Designing a minibinder for a Spy/CpxP family chaperone

The target is a Spy/CpxP family protein refolding chaperone from Undibacterium.

Target sequence: MKRHQQWIISGLLAAVCSSAAWAQTPPPPPPAEPGHPHHPAGQMDMEKWHEKARERMAKRQAELHDQLKITAAQEGVWKTFIQSMEPKMPPKPRDPHEMDKLNAVERMEKNLDGMREHQAQMQTRLTAMKNLYAALNPEQQKIFDEQHKRIKKEMQDRMAKQMMRRDPPAPDRP

Starting binder sequence: PSLLEAMIDALDNSPNPELQQLNNLLYIVVRLAPPPEDEEEMSEEEREDQEFVDEQLRIIIERIARIVEEMRAAQ

Computed backbone of the complex, before any changes:
């Protein structure tokens, strides 16, 4: 019980706040700076998680590439699609103390900037998906649609499973 | 509507930036999970990795549920 769950939760939450860390590029910056033991065990597990997640994602992308039988003529739009589906590296996570210093107008401007960035990211993804889909033949389009439906259904199934498995909360402390 | 239905709706429609980042992360992590039919063919190492993936899914989904619960309570 007190194994690694508590600091893995902290490491995953940091990864959630930096969701674009997976989509970074080539040799990653060393996030675990050796002389900087902020989260020694958590950082090591997070880096191991990162590498495994990248490998699994590359495997899933290669499987879809093979299932679609992407041709040489389609490789350009395929690469753009894959890149668009990776989360953008967000700016540094919001510092609550810096947010507290903002007046109401500044907070609204920050919120609007975040919405604009999210919308731009979604527009980029939509454009790349449209370009890929238009380059696919009808059989490839059917496979792509089936894959998308499968992933969305699995997301919903995993949420449903967790809501049904939900343990009773401990009554004495949250 | 159930909490599950509210979560699905919020992930599809809410402009909340944290919720949308969690949605993106959930999508990515679900793609890391093997299809159910492949779970019987996994090695012991893959099963350990899958248990880690399942725990990350649990954490993400629970955070989504809390955000949606807070949104509903503020109505």
């Amino acid at each position: 019980m007190k194994r690694h769950q508590q600091w893995i939760i902290s490491g995953l939450l940091a990864a959630v706040c930096s969701s674009a860390a997976w989509a970074q590029t080539p040799p990653p910056p060393p996030p675990a700076e050796p002389g900087h033991p902020h989260h020694p065990a958590g950082q090591m597990d997070m880096e191991k998680w990162h590498e495994k997640a990248r490998e699994r994602m590359a495997k899933r992308q290669a499987e879809l590439h093979d299932q679609l039988k992407i041709t040489a003529a389609q490789e350009g739009v395929w690469k753009t699609f894959i890149q668009s589906m990776e989360p953008k590296m967000p700016p540094k996570p919001r510092d609550p103390h810096e947010m507290d210093k903002l007046n109401a107008v500044e907070r609204m401007e920050k919120n609007l900037d975040g919405m604009r960035e999210h919308q731009a990211q979604m527009q980029t993804r939509l454009t790349a998906m449209k370009n890929l889909y238009a380059a696919l033949n009808p059989e490839q389009q059917k496979i792509f649609d089936e894959q998308h439906k499968r992933i969305k259904k699995e997301m919903q199934d995993r949420m449903a499973k967790q809501m049904m498995r939900r343990d009773p909360p401990a009554p004495d402390r949250p | 509507p159930s909490l599950l239905e509210a979560m699905i709706d919020a992930l599809d429609n809410s402009p909340n930036p944290e919720l949308q980042q969690l949605n993106n992360l959930l999508y990515i992590v679900v793609r890391l999970a093997p299809p159910p039919e492949d779970e019987e063919e996994m090695s012991e190492e893959e099963r350990e990795d899958q248990e880690f993936v399942d725990e990350q899914l649990r954490i993400i989904i629970e955070r989504i549920a809390r955000i949606v619960e807070e949104m509903r309570a503020a109505q």

All structures and binding outcomes described here are computed predictions, not measurements.

1. Is the P17D+I28W+I59M design an improvement over the starting binder, our first parent sequence? No, it is predicted to be on par, so the parent stays. The large ring of binder W28 reaches the target's V16 and M85, where isoleucine had no lasting partner, while D17 and M59 make no stable contact. Extra contact alone evidently guarantees no gain.

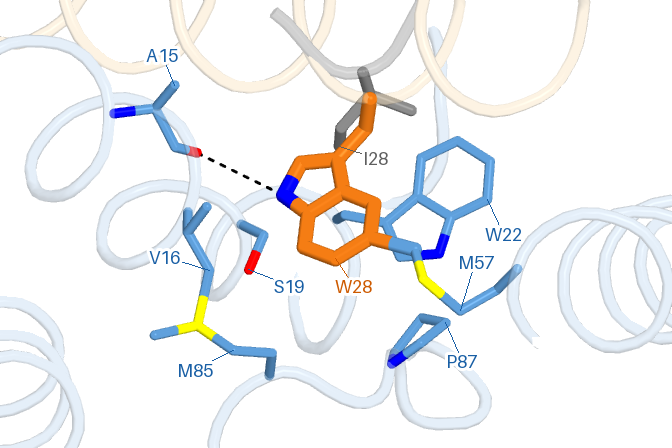
I28W is shown near target V16 and M85, with the old side chain gray, the new one orange and target residues blue. Dashes in these pictures mark polar contacts in a single prediction; the discussion ignores those that don't recur across predictions.

2. Would the Y27R design bind the target less well than the parent sequence? No, it is predicted to bind better, and Y27R is carried forward. Tyrosine lies against target I151 and M155, whereas arginine keeps only M155. The binder also shifts, bringing its P17 against target M115. That repositioning may help, though the contacts offer no clear explanation.

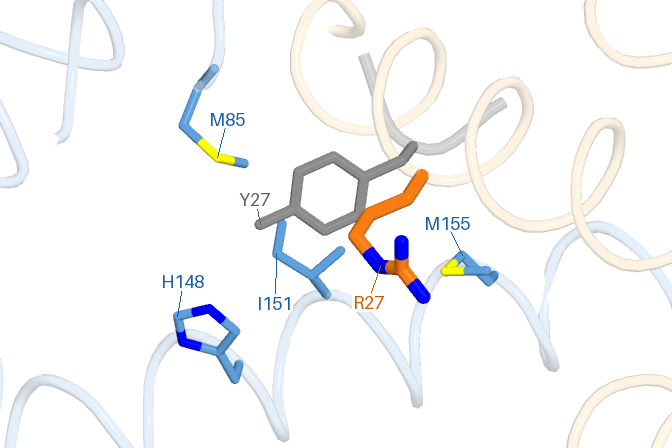
Y27R is shown with target M85, H148, I151 and M155.

3. Does L25R+D49F strengthen or weaken the complex? It strengthens the modelled complex, and both mutations join the parent sequence. Binder D49 touches target W49 and forms a salt bridge with K52. Phenylalanine gives up that bridge but spreads across target W49, K52, A53 and R56, plausibly because an aromatic ring suits tryptophan and the hydrocarbon stems of basic residues. Binder position 25 trades target L12, L13 and V16 for W22, and binder E46 gains salt bridges to target K52 and R56. Neither mutation can claim the gain alone.

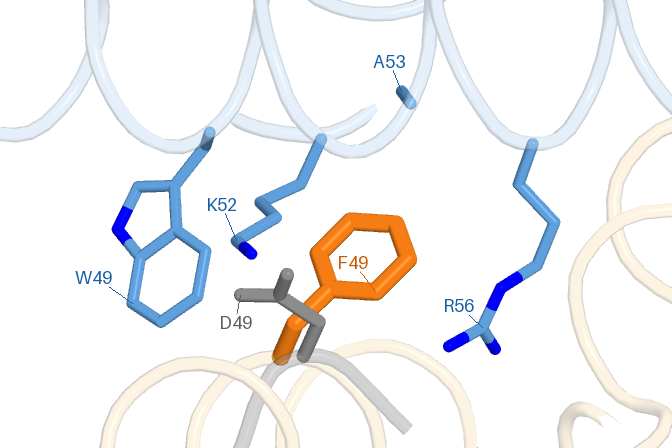
D49F is shown with target W49, K52, A53 and R56.

4. How does the L11K+R58K design bind compared with the parent sequence? It is predicted to bind more weakly and is dropped. Binder K11 still meets target M159, but brings a charge to a nonpolar contact. K58 stays against target Q162 without arginine's backbone hydrogen bond, and binder R25 leaves target W22. Any of these changes could contribute.

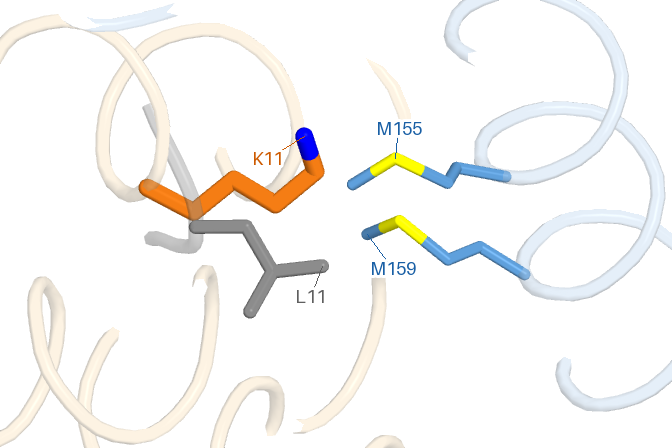
L11K is shown beside target M155 and M159.

5. Is N23Y+F49Q+E62L an improvement over the parent sequence? No, it is a predicted step backward and is not kept. Binder Q49 retains target W49 and K52 but loses A53 and R56. L62 can touch target R166 but cannot pair with its charge, and binder E46 loses its salt bridges too. These losses seem to outweigh the gains, which include Y23 settling against target M155.

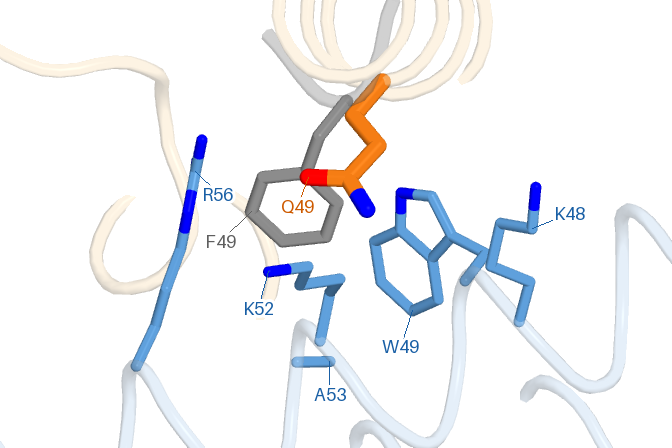
F49Q is shown with target W49, K52, A53 and R56.

6. Would E18I+I61D+R63N bind less well than the parent sequence? Yes, far less well by prediction, so it is discarded. No reliable bound arrangement emerges, leaving only the parent's contacts as clues. There, binder E18 and R63 contribute little contact, while I61 nestles among target R158, M159 and Q162. Putting a charged aspartate in that packed spot is the likeliest cause, although it is not tested alone.

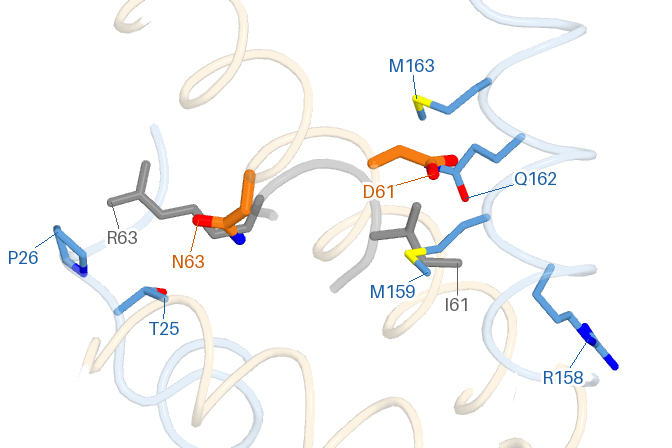
I61D and R63N are laid onto the parent's pose, with target T25, R158, M159 and Q162.

7. Does N24Q+R25V+L26M strengthen or weaken the complex? It is predicted to do neither, and the parent sequence stands. Binder Q24 makes fuller contact with target M122, V25 exchanges target W22 for L13, and M26 keeps target M155 while losing M159. The contact between binder R25 and target W22 therefore looks replaceable.

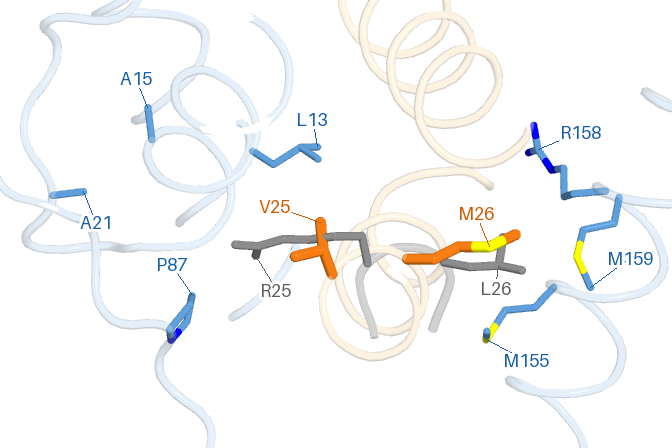
R25V and L26M are shown with target L13, M155 and M159.

8. How does the M7G design bind compared with the parent sequence? Its predicted binding is far weaker, and methionine stays. Binder M7, in the first helix, rests on target M159 and M163, and with glycine there the binder cannot be placed with confidence. Glycine removes the nonpolar side chain and tends to destabilize helices, so both effects may be at work.

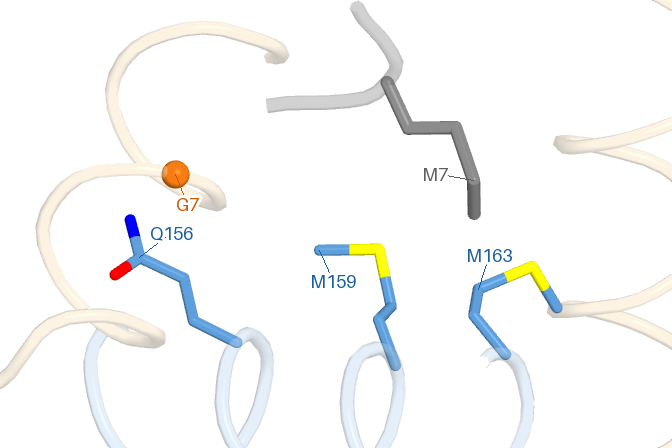
M7G is laid onto the parent's pose, with target Q156, M159 and M163.

9. Is V53T an improvement over the parent sequence? No, its computed binding is on par, and valine remains. Threonine adds a hydrogen bond to target W49, where valine has no persistent contact. As the binder shifts, its E45 takes over from E46 in pairing with target K52. The rearranged contacts appear to be an even trade.

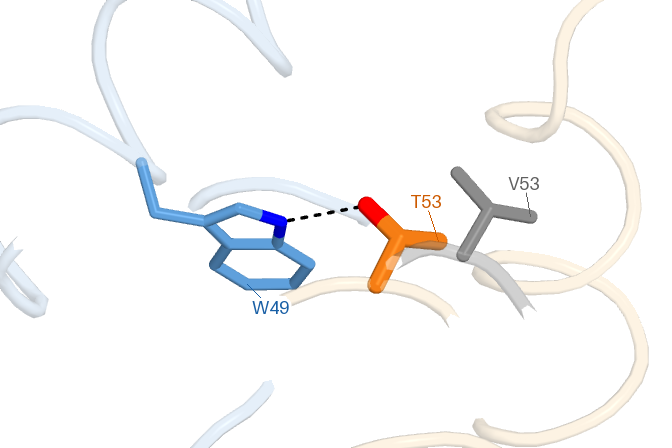
V53T is shown beside target W49.

10. Would I28H+L32V+Q50L bind less well than the parent sequence? Yes, it is expected to bind much less well and is set aside. It yields no trustworthy complex. In the parent, binder L32 fits against target A53, R56 and M57, with a backbone hydrogen bond to R56, while I28 meets target L12 and Q50 grazes target R56. Valine, shorter and less suited to a helix, may spoil that fit, but the other mutations could share the blame.

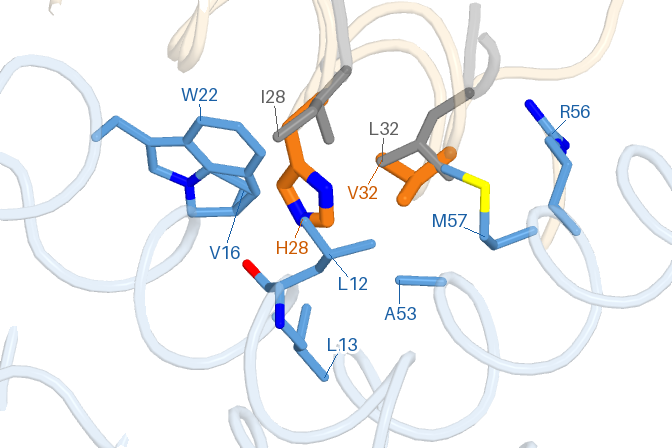
I28H and L32V are laid onto the parent's pose, with target L12, A53, R56 and M57.

11. Does E45I+E46F strengthen or weaken the complex? It greatly weakens predicted binding, so the parent sequence is retained. No dependable placement is found. In the parent, binder E45 lies along target K48 and K52, and E46 forms salt bridges with target K52 and R56. Replacing both acids with nonpolar residues probably suits this positively charged patch poorly.

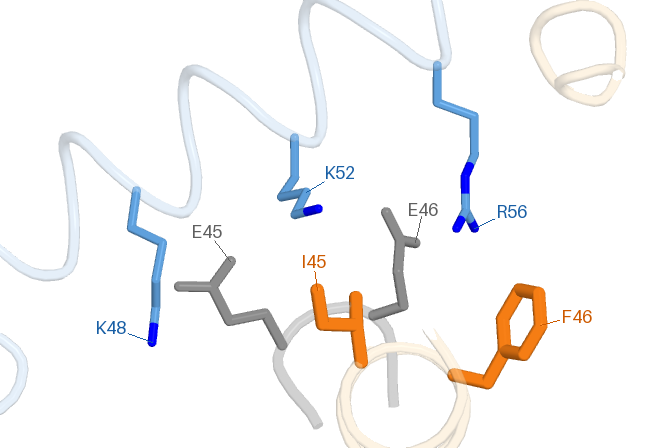
E45I and E46F are laid onto the parent's pose, with target K48, K52 and R56.

12. How does N23F+P34E+E69R bind compared with the parent sequence? It is predicted to bind about as well and is not adopted. Binder F23 covers target M155 and M159, where asparagine only brushes M155, and E34, in a loop, adds a salt bridge to target R150. However, E69R removes a bridge to target R166, and binder L11 leaves target M159. Gains and losses may cancel.

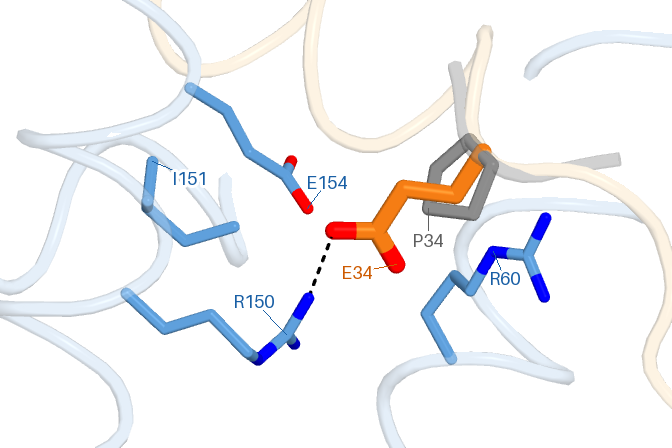
P34E is shown with target R60, R150, I151 and E154.

13. Is Q21I+I28D+P36E an improvement over the parent sequence? Yes, it is a predicted improvement, and all three mutations are carried forward. Binder position 28 swaps a nonpolar contact with target L12 for a salt bridge with R125. I21 stays against target H118, which gains a hydrogen bond from binder N24, while E36 only skims target R56, where proline sat closely, and R60. The new polar pairings may explain the gain, but no mutation is isolated. Binder E46 loses its salt bridges, so those appear dispensable here.

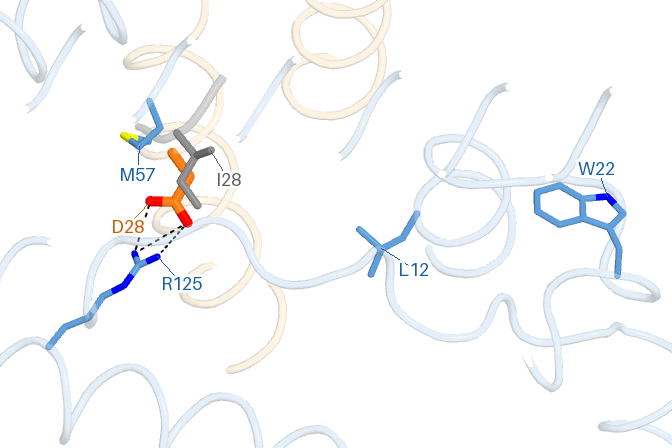
I28D is shown with target L12, W22, M57 and R125.

14. Would M7F+P17A+E48D bind less well than the new parent sequence? Yes, less well according to the prediction, and it is dropped. Binder A17 still grazes target M115, and D48 still meets target W49. F7, however, holds target M163 without M159, and binder L4, L32 and A65 each lose a target methionine contact. A rigid ring may fit this surface less readily than flexible methionine, though the other mutations could also matter.

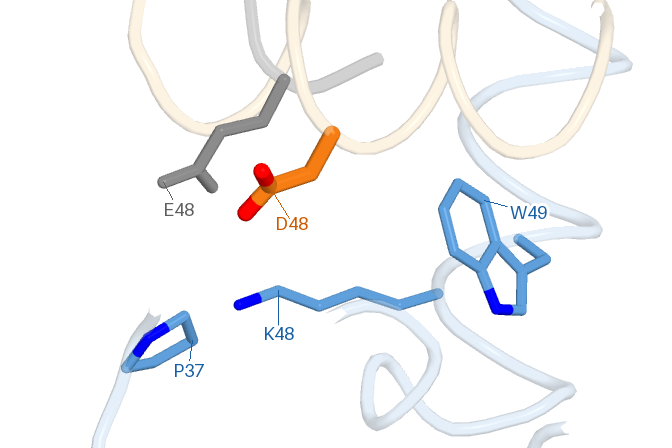
E48D is shown with target P37, K48 and W49.

15. Does L57M+E70K strengthen or weaken the complex? In the model it does neither, so the parent sequence is unchanged. Methionine at binder position 57 leans on target R158 just as leucine does, suggesting that either nonpolar chain serves. Position 70 has no lasting target partner with either charge.

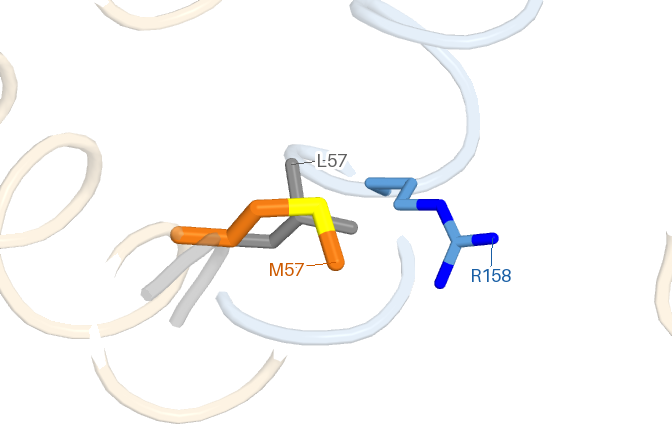
L57M is shown beside target R158.

16. How does the I67Y design bind compared with the parent sequence? It is expected to bind much the same and is not kept. Neither side chain at this third-helix position holds on to the target. The binder shifts and gains contacts with target M115 and K59 elsewhere, without apparent benefit.

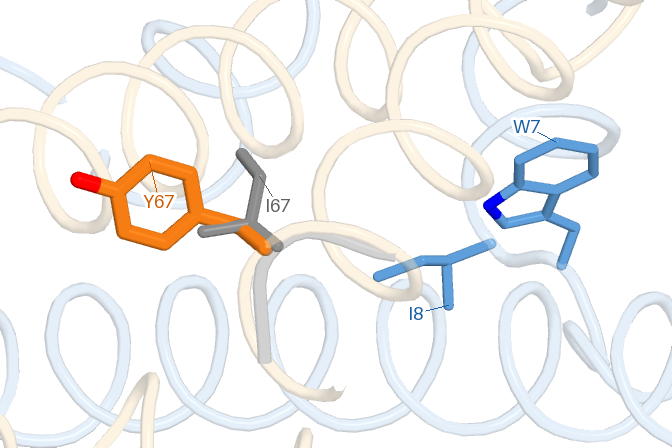
I67Y is shown with target W7 and I8.

The best overall is design 13, which carries Q21I+L25R+Y27R+I28D+P36E+D49F. It is predicted to bind far better than the starting binder, with a confidently modelled interface.

Final binder sequence: PSLLEAMIDALDNSPNPELQILNNRLRDVVRLAPPEEDEEEMSEEEREFQEFVDEQLRIIIERIARIVEEMRAAQ

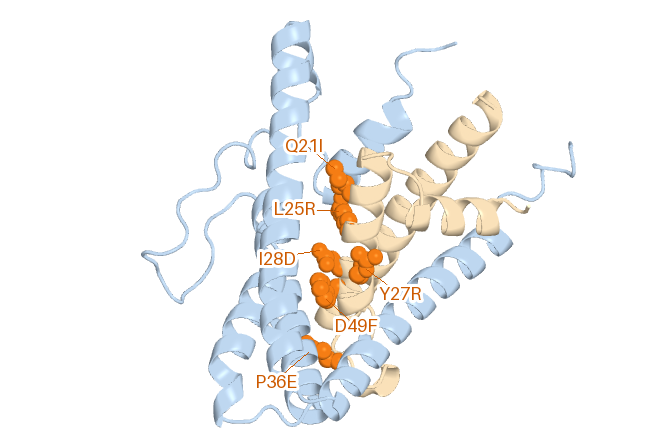
The whole final complex is shown with the target pale blue, the binder pale orange and the side chains that differ from the start as orange spheres.

What does this target want from a binder? The predictions favor nonpolar side chains against the target's M155, M159 and M163, supplied by binder L3, L4, M7, L11, L26, V30, I61 and A65. The evidence is most direct for M7. They also favor leucine at binder position 32 and an aromatic ring at 49, which together cover the target helix from W49 to M57.

Around these patches, the predictions favor acids facing the target's basic residues: binder D12 with target K152, D28 with R125, E45 with K48, D54 with R158, and E62 with R166. Arginine is preferred to tyrosine at binder position 27, while 53, 57, 67 and 70 tolerate the substitutions tried.

The predictions argue against glycine at binder position 7. Less directly, since these mutations come in combinations, they discourage phenylalanine at 7, charges at 11 or 61, a shorter side chain at 32, a small polar one at 49, and making both 45 and 46 nonpolar.